Nanobody design against a thiamine phosphate synthase/TenI domain protein

An arginine on one of the target's helices stood out at this site: in the starting model it met a tryptophan, a tyrosine and a glutamate of the nanobody, and lay close to a binder arginine of like charge. The target was a thiamine phosphate synthase/TenI domain-containing protein from Pseudomonadota. All structures and binding changes described here were predicted by computation, not observed in experiments.

Target sequence: MTLAEVSTQLNSANNNKLPPIMFLTDEHRVQDPLTICRYLPPGTGIILRDYNSPNRKNLAAQLSKIATKYKLILFVGDDMELALKIGAKGVHYRENTIQGGEARKNTNLIITSSAHSFAAIQKASEAGADAVILSPVFKTKSNLNKAPLGISLFSKWVAKSPLPVYPLGGITSHNAHLLLSSKAAGLAAIEGVVEEFYSPRET

Starting nanobody: QVQLVESGGGLVQAGGSLRLSCAASGFTISDGNMYWYRQAPGKEREWVAAIRQYRDVTEYADSVKGRFTISRDNAKNTVYLQMNSLKPEDTAVYYCYVKLWESYWGQGTQVTVSA

The two are predicted to dock like this:
């Protein structure tokens, strides 16, 4: 099954109105997010991370235009002011940057947060997040020293979560089906999205 | 078209109770997170309570915990705020709010708590 097929099944099973797929940008692992977005299914979420890019604001503006054209849902990492300025649909906070007062003030925005523990899921809920991205679920090349949650622990935490939960970490078309037994809201990925959708030649 | 219509506000003595209703049309309330906000004169609008679409999880601002209860009746497509042990500080316009892909607000209902 593809990422798109698995994410759609998870999203429907949970009656989740947020994107089935969350594509996270990464300034080191994803060289051209603008081009990749042209191939994404309508309704896909884009989370602009690229926190240290000198052209971040320009990239955000260009992503906003592409999101409108291809019916994608743009989230800006950490920067609510930038999100509002460019007309993004939401803000994504890193685990340690979300603050409850600020998130609840800006009711026009969808709020997501990263989480690496069940306590972080609870913190995100209390702060007013609409969903969390929980990582790492599978072993990744970028974090070989951190033990992944695995399907069993991920599923246990999702079952207890007060929020919709998106798995992140090592998710590709090859392993996404393993998450169908979970109550996840959809799927989040970086390179796995590129591998599935960035194929300009189709058969 | 999405619409939210609040009712049930009024004047009540401190220590009293009120039940606010938010009748929704144009969408099914079980498909979204439903919220109550309030705005006192000269103050910023503040969050009061939420009932999440996901598992009907309820959450409350610290100032109202233990006194207010949010609920929904899916058959009536209506969200409620039961307000008990009311204080003069609870005096505000109370707004129903839903976050779908777009944000929708009701017109608000006035709650006044006299000493």
């Amino acid at each position: 099954m593809t990422l798109a097929e698995v994410s759609t099944q998870l999203n429907s099973a949970n009656n989740n109105k947020l994107p089935p797929i969350m594509f996270l940008t990464d300034e080191h692992r994803v060289q051209d997010p603008l081009t990749i977005c042209r191939y994404l299914p309508p309704g896909t979420g884009i989370i602009l991370r690229d926190y240290n890019s000198p052209n971040r604001k320009n990239l955000a503006a260009q992503l906003s235009k592409i999101a409108t054209k291809y019916k994608l849902i743009l989230f800006v990492g950490d920067d609510m002011e930038l999100a509002l300025k460019i007309g993004a649909k939401g803000v994504h906070y890193r685990e340690n940057t979300i603050q409850g007062g600020e998130a609840r003030k800006n009711t026009n925005l969808i709020i997501t947060s990263s989480a690496h523990s069940f306590a972080a899921i609870q913190k995100a809920s209390e702060a007013g997040a609409d969903a969390v991205i929980l990582s790492p679920v599978f072993k990744t090349k970028s974090n070989l020293n951190k033990a992944p949650l695995g399907i069993s622990l991920f599923s246990k935490w999702v079952a207890k979560s007060p929020l919709p939960v998106y798995p992140l970490g090592g998710i590709t078309s090859h392993n996404a089906h393993l998450l169908l037994s979970s109550k996840a809201a959809g799927l989040a990925a970086i390179e796995g999205v590129v591998e599935e959708f960035y194929s300009p030649r189709e058969t | 078209q999405v619409q939210l219509v609040e009712s049930g506000g009024g004047l009540v003595q401190a220590g009293g109770s009120l039940r606010l209703s938010c009748a929704a049309s144009g969408f099914t309330i079980s498909d979204g997170n439903m919220y109550w906000y309030r705005q006192a004169p000269g103050k910023e609008r503040e969050w009061v309570a939420a009932i999440r679409q996901y598992r009907d999880v309820t959450e409350y601002a610290d100032s109202v915990k233990g006194r207010f209860t949010i609920s929904r009746d899916n058959a009536k497509n209506t969200v409620y705020l039961q307000m008990n042990s009311l204080k003069p500080e609870d005096t505000a316009v109370y707004y129903c709010y839903v976050k779908l892909w777009e944000s929708y607000w009701g017109q608000g209902t006035q709650v006044t708590v006299s000493a």

Numbering runs sequentially along each chain, not by an antibody scheme. Every swap was made in the binder, on the best design so far, called the incumbent.

1. Ser30Tyr and Tyr54Pro came together. Ser30 in CDR1 had no steady contact, while Tyr54 in CDR2 hydrogen-bonded to the target's Val158 backbone and lay against its Pro162, Leu163 and Pro164. The mutant was classed as strongly affinity-reducing in the prediction, and was dropped. No reliable bound arrangement emerged, plausibly because proline could not cover that nonpolar loop as an aromatic ring did.

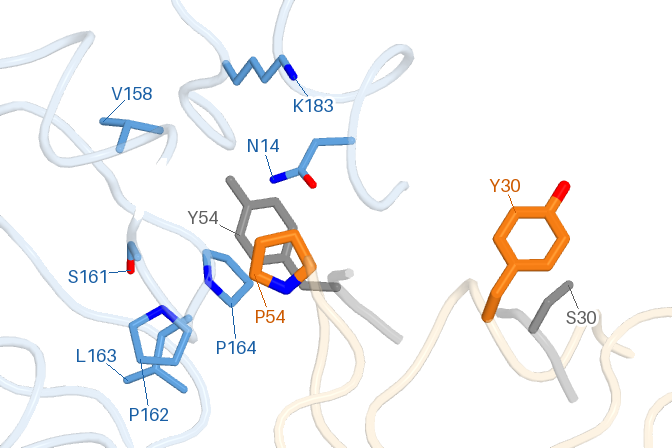
Tyr54Pro and Ser30Tyr, with old side chains gray, new ones orange, and target residues including Val158 and Pro162 to Pro164 blue. Here and below, any dashes link polar atoms that lie close in one sampled model; the text counts only contacts that most of the models share.

2. Glu102Asp and Ser103Gly altered CDR3, where Glu102 had no lasting partner and Ser103 hydrogen-bonded to the target's Thr107 backbone. Against the incumbent, predicted binding was stronger, and both swaps were kept. Asp102 formed a salt bridge with target Lys89, which binder Trp101 now also touched. These gains may have outweighed losing the serine's bond and a salt bridge from binder Glu44 to target Lys105.

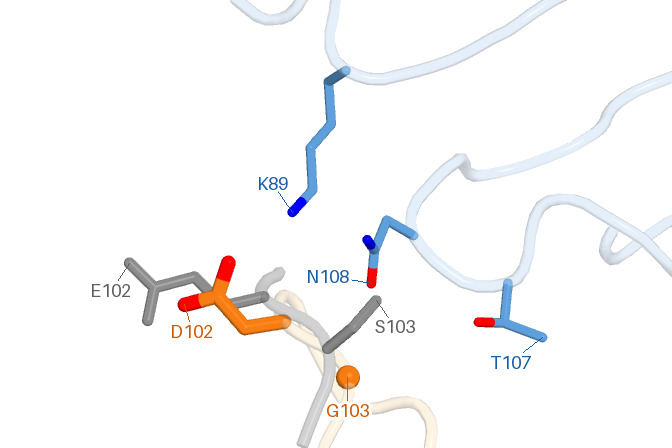
Ser103Gly and Glu102Asp, with target Lys89, Thr107 and Asn108.

3. Arg52Lys and Arg55Trp changed CDR2. Arg52 hydrogen-bonded to the target backbone at Ser125 and Ala129 and leaned on Leu163; Arg55 bonded to it at Ala159 and Ser161. Under these swaps, modelled binding was far worse, and the incumbent stayed. The mutant could not be placed with confidence. Arginine can donate hydrogen bonds to several carbonyls at once, which the replacements probably could not match.

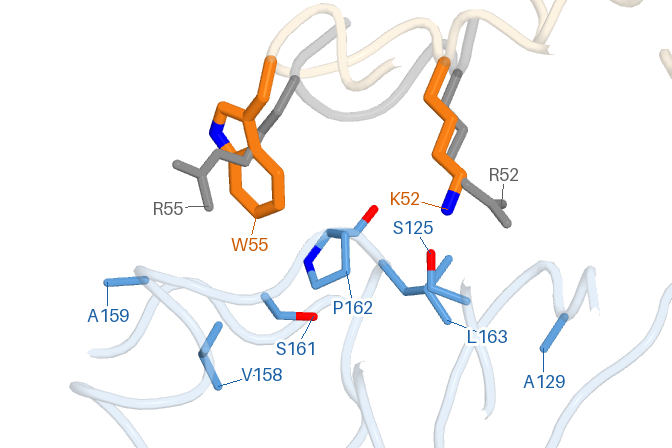
Arg52Lys and Arg55Trp laid onto the earlier design's pose, with target Ser125, Ala129, Ala159 and Ser161.

4. Val57Thr replaced a CDR2 valine resting against target Pro162. The predicted classification was affinity-enhancing, and this mutant became the incumbent. Thr57 kept the contact and added a hydrogen bond to that proline's backbone, while the binder's Glu44 bridge returned. Threonine has nearly valine's shape, so it likely supplied a hydroxyl without spoiling the fit.

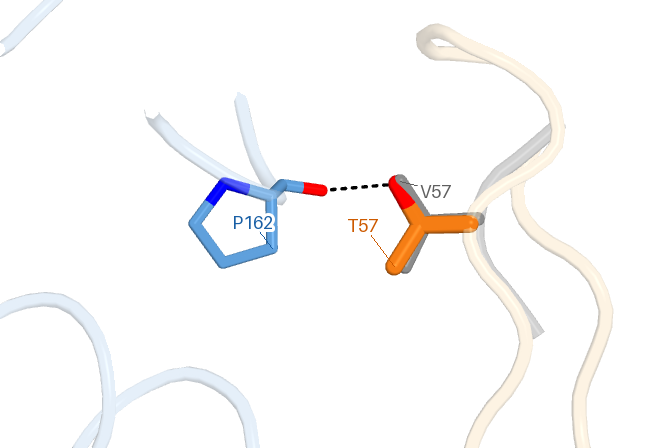
Val57Thr, with target Pro162.

5. Asp31Arg was paired with Tyr97Ile. Asp31 in CDR1 grazed target Lys17, and Tyr97 in CDR3 lay against target Thr107 and hydrogen-bonded to its backbone. Compared with the incumbent, computed binding was far weaker, so neither swap was kept. Ile97 still touched Thr107 but lost the bond, and Arg31 put a positive charge near Lys17. Either could have hurt, despite new contacts from binder Tyr35 and Lys99.

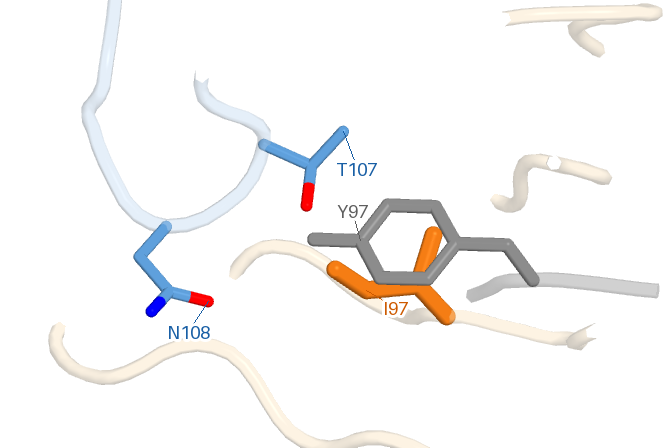
Tyr97Ile, with target Thr107 and Asn108.

6. Tyr54Pro was tried alone, replacing the ring that covered target Pro162, Leu163 and Pro164. Under this swap, binding was predicted to be far worse, and it was discarded. Pro54 no longer reached Pro162, and binder Arg52 lost its contact with Leu163. This swap was thus damaging without Ser30Tyr, probably through lost surface and a constrained CDR2 backbone.

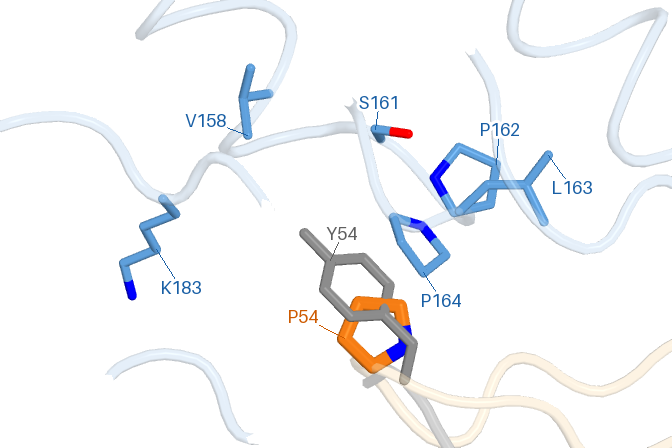
Tyr54Pro, with target Pro162, Leu163 and Pro164.

7. Ala50Ile and Tyr54Ile both lay in CDR2, where Ala50 skimmed target Arg104 and Tyr54 covered the same target loop. The prediction classed the mutant as affinity-reducing, and the incumbent held. Ile50 remained marginal, while Ile54 touched Pro162 and Leu163 but missed Pro164. Nonpolar character alone apparently did not replace the ring's breadth, though Ile50 may have contributed.

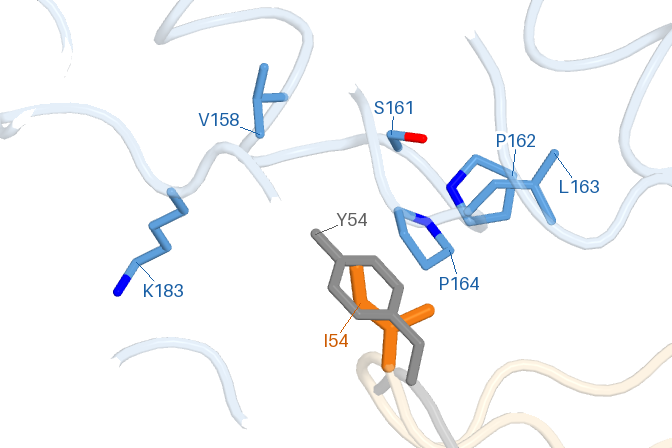
Tyr54Ile, with target Val158 and Pro162 to Pro164.

8. Arg52Ser and Tyr97Ser shortened side chains bonded to the target backbone, the first at Ser125 and Ala129, the second at Thr107. Relative to the incumbent, expected binding was far weaker, and both were rejected. Ser52 had no stable contact, Ser97 only brushed Thr107, and binder Glu44 and Glu59 lost their bridges to target Lys105 and Arg104. Serine was presumably too short to span these gaps.

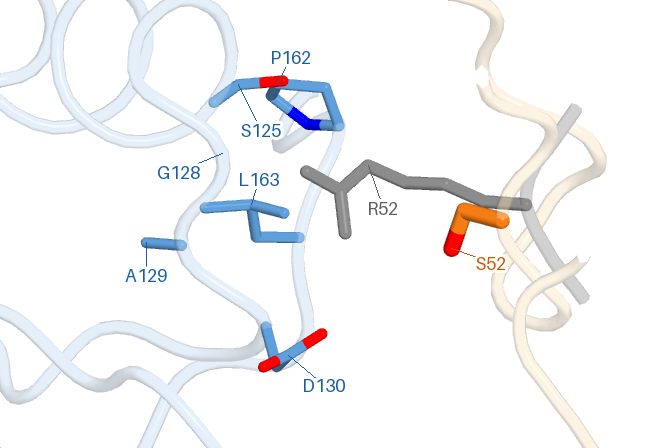
Arg52Ser, with target Ser125, Ala129 and Leu163.

9. Gln53Asp changed a CDR2 residue in faint contact with target Asn15. With it, predicted binding was worse, so glutamine stayed. Asp53 touched Asn15 just as faintly, and the binder's Glu44 bridge disappeared. That bridge had also vanished in the improved second mutant, so the contacts offered no clear explanation.

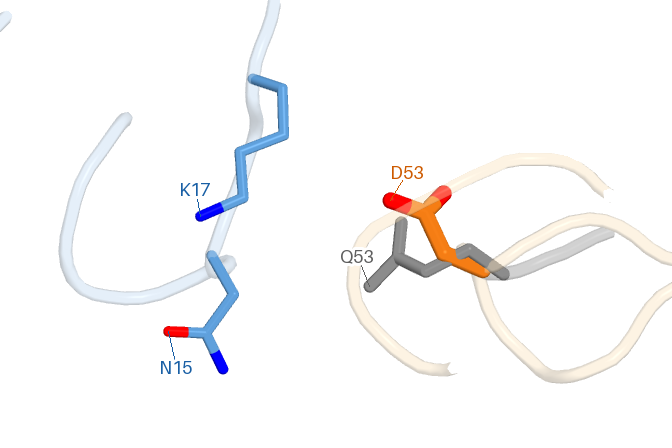
Gln53Asp, with target Asn15 and Lys17.

10. Glu59Pro accompanied Lys99Gln. Glu59 in CDR2 formed a salt bridge with target Arg104 and hydrogen-bonded to Ser125; Lys99 in CDR3 bridged to target Asp130 and bonded to the Leu109 backbone. The computed classification was strongly affinity-reducing, and the mutant was set aside. No trustworthy complex was found. Losing either charge pair, or straining the backbone with proline, could have been responsible.

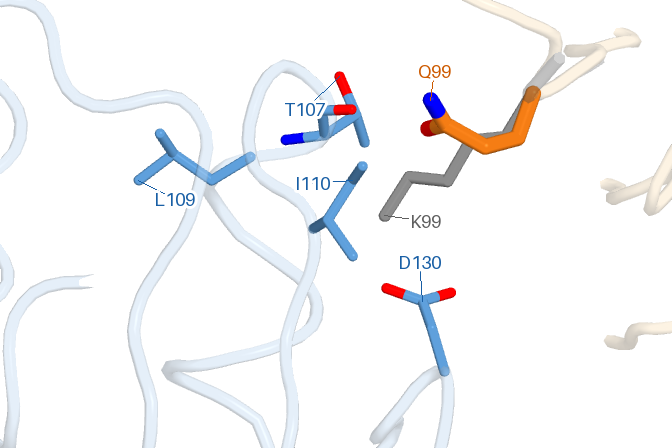
Lys99Gln laid onto the earlier design's pose, with target Leu109 and Asp130.

11. Arg52Leu and Tyr54Ser replaced the arginine bonded to target Ser125 and Ala129 and the ring over target Pro162 to Pro164. Against the incumbent, modelled binding was far weaker, and neither carried forward. The mutant's position on the target was uncertain. Leucine's side chain cannot hydrogen-bond and serine offers little nonpolar surface, so CDR2 probably lost both kinds of grip.

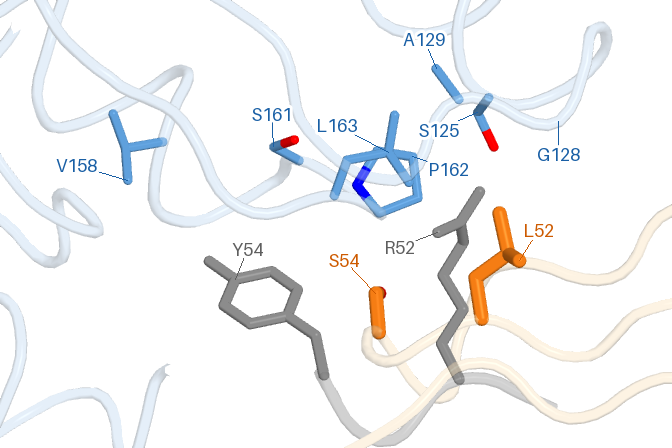
Arg52Leu and Tyr54Ser, with target Ser125, Ala129, Pro162 and Leu163.

12. Arg52Lys and Tyr97Thr revisited the residues bonded to the target backbone at Ser125, Ala129 and Thr107. Under this pair, binding was predicted to be worse, and the incumbent remained. Lys52 kept the Ala129 bond and Leu163 contact but missed Ser125, while Thr97 scarcely reached Thr107. The setback was milder than with serines, suggesting that lysine partly stood in for arginine.

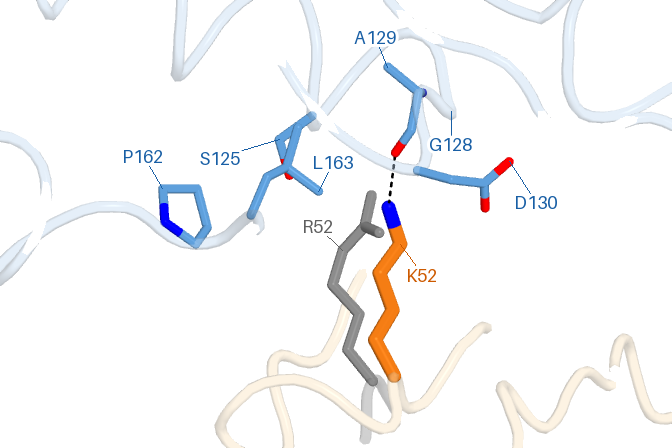
Arg52Lys, with target Ser125, Ala129 and Leu163.

13. Thr57Pro and Lys99Arg changed the threonine bonded to target Pro162 and the lysine engaging target Leu109 and Asp130. The mutant was predicted to be strongly affinity-reducing and was dropped. It yielded no dependable binding geometry, although the positive charge was preserved. Arginine may have fitted poorly, or proline, which lacks the hydroxyl, may have distorted CDR2.

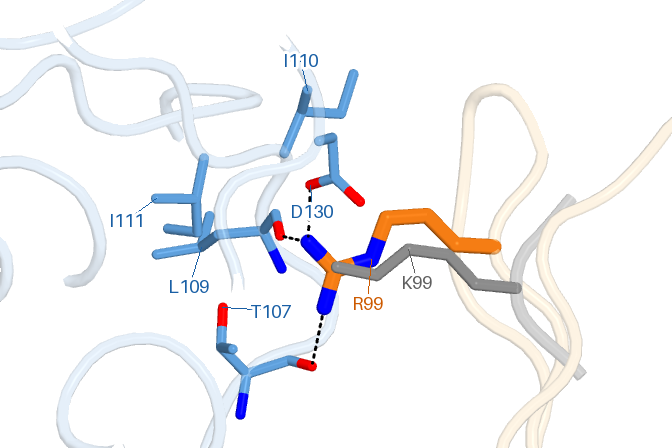
Lys99Arg, with target Thr107, Leu109 and Asp130.

14. Tyr35Gln was combined with Arg52Leu. Tyr35 in CDR1 lightly touched target Arg104 and Asp130, while Arg52 held the target backbone at Ser125 and Ala129. Beside the incumbent, predicted binding was far weaker, and both were discarded. Gln35 only grazed Arg104, and Leu52 merely skimmed target Pro162 and Leu163. The missing backbone bonds were the likeliest cause, though not an isolated one.

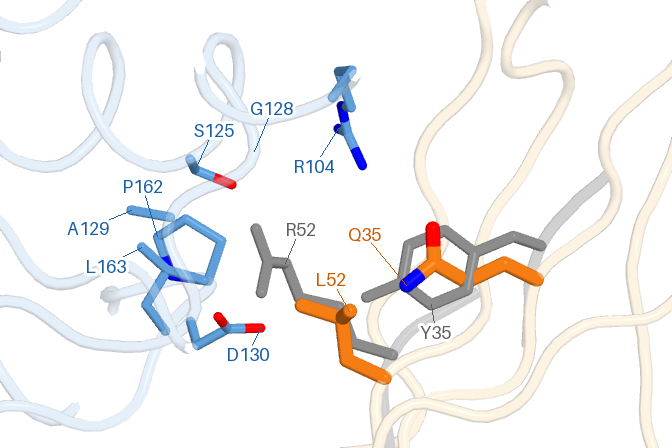
Arg52Leu and Tyr35Gln, with target Arg104, Ser125, Ala129 and Asp130.

15. Ile29Val in CDR1 and Thr58Ile in CDR2 changed residues with no persistent target contact. Under these swaps, computed binding was better, and the mutant became the incumbent. Neither new residue engaged the target, and the binder's Glu44 bridge was lost, so the contacts did not explain the gain. An indirect effect on loop shape was possible.

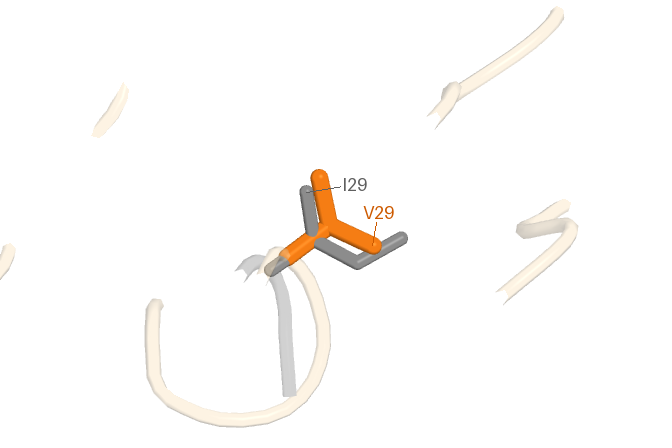
Ile29Val, with no target residue near enough to be drawn.

The best design overall carried Ile29Val, Val57Thr, Thr58Ile, Glu102Asp and Ser103Gly. Its predicted binding was far better than that of the starting nanobody, and its interface was modelled with confidence.

Final nanobody: QVQLVESGGGLVQAGGSLRLSCAASGFTVSDGNMYWYRQAPGKEREWVAAIRQYRDTIEYADSVKGRFTISRDNAKNTVYLQMNSLKPEDTAVYYCYVKLWDGYWGQGTQVTVSA

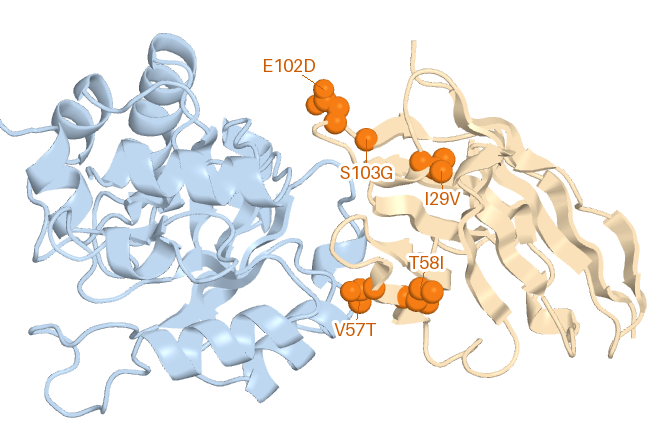
The whole final complex, with the target pale blue, the binder pale orange, and side chains that differ from the start as orange spheres.

The predictions favored a binder that hydrogen-bonded to this target's exposed backbone, using long arginines at positions 52 and 55, threonine at 57 and tyrosine at 97. They also favored a broad aromatic ring at 54 over target Pro162 to Pro164, and complementary charges, with binder Glu59, Lys99 and Asp102 facing target Arg104, Asp130 and Lys89. Of these positions, only 54 and 57 were tested singly. Binder Tyr37, Trp47, Trp101 and Trp105 supplied further aromatic contact but were never varied, while the Glu44 bridge appeared dispensable.

The predictions disfavored proline at 54 and aspartate at 53. On the less certain evidence of paired swaps, they also argued against shortening residues 52 or 97, replacing Arg55 or Lys99, putting proline at 57 or 59, and placing a positive charge beside target Lys17.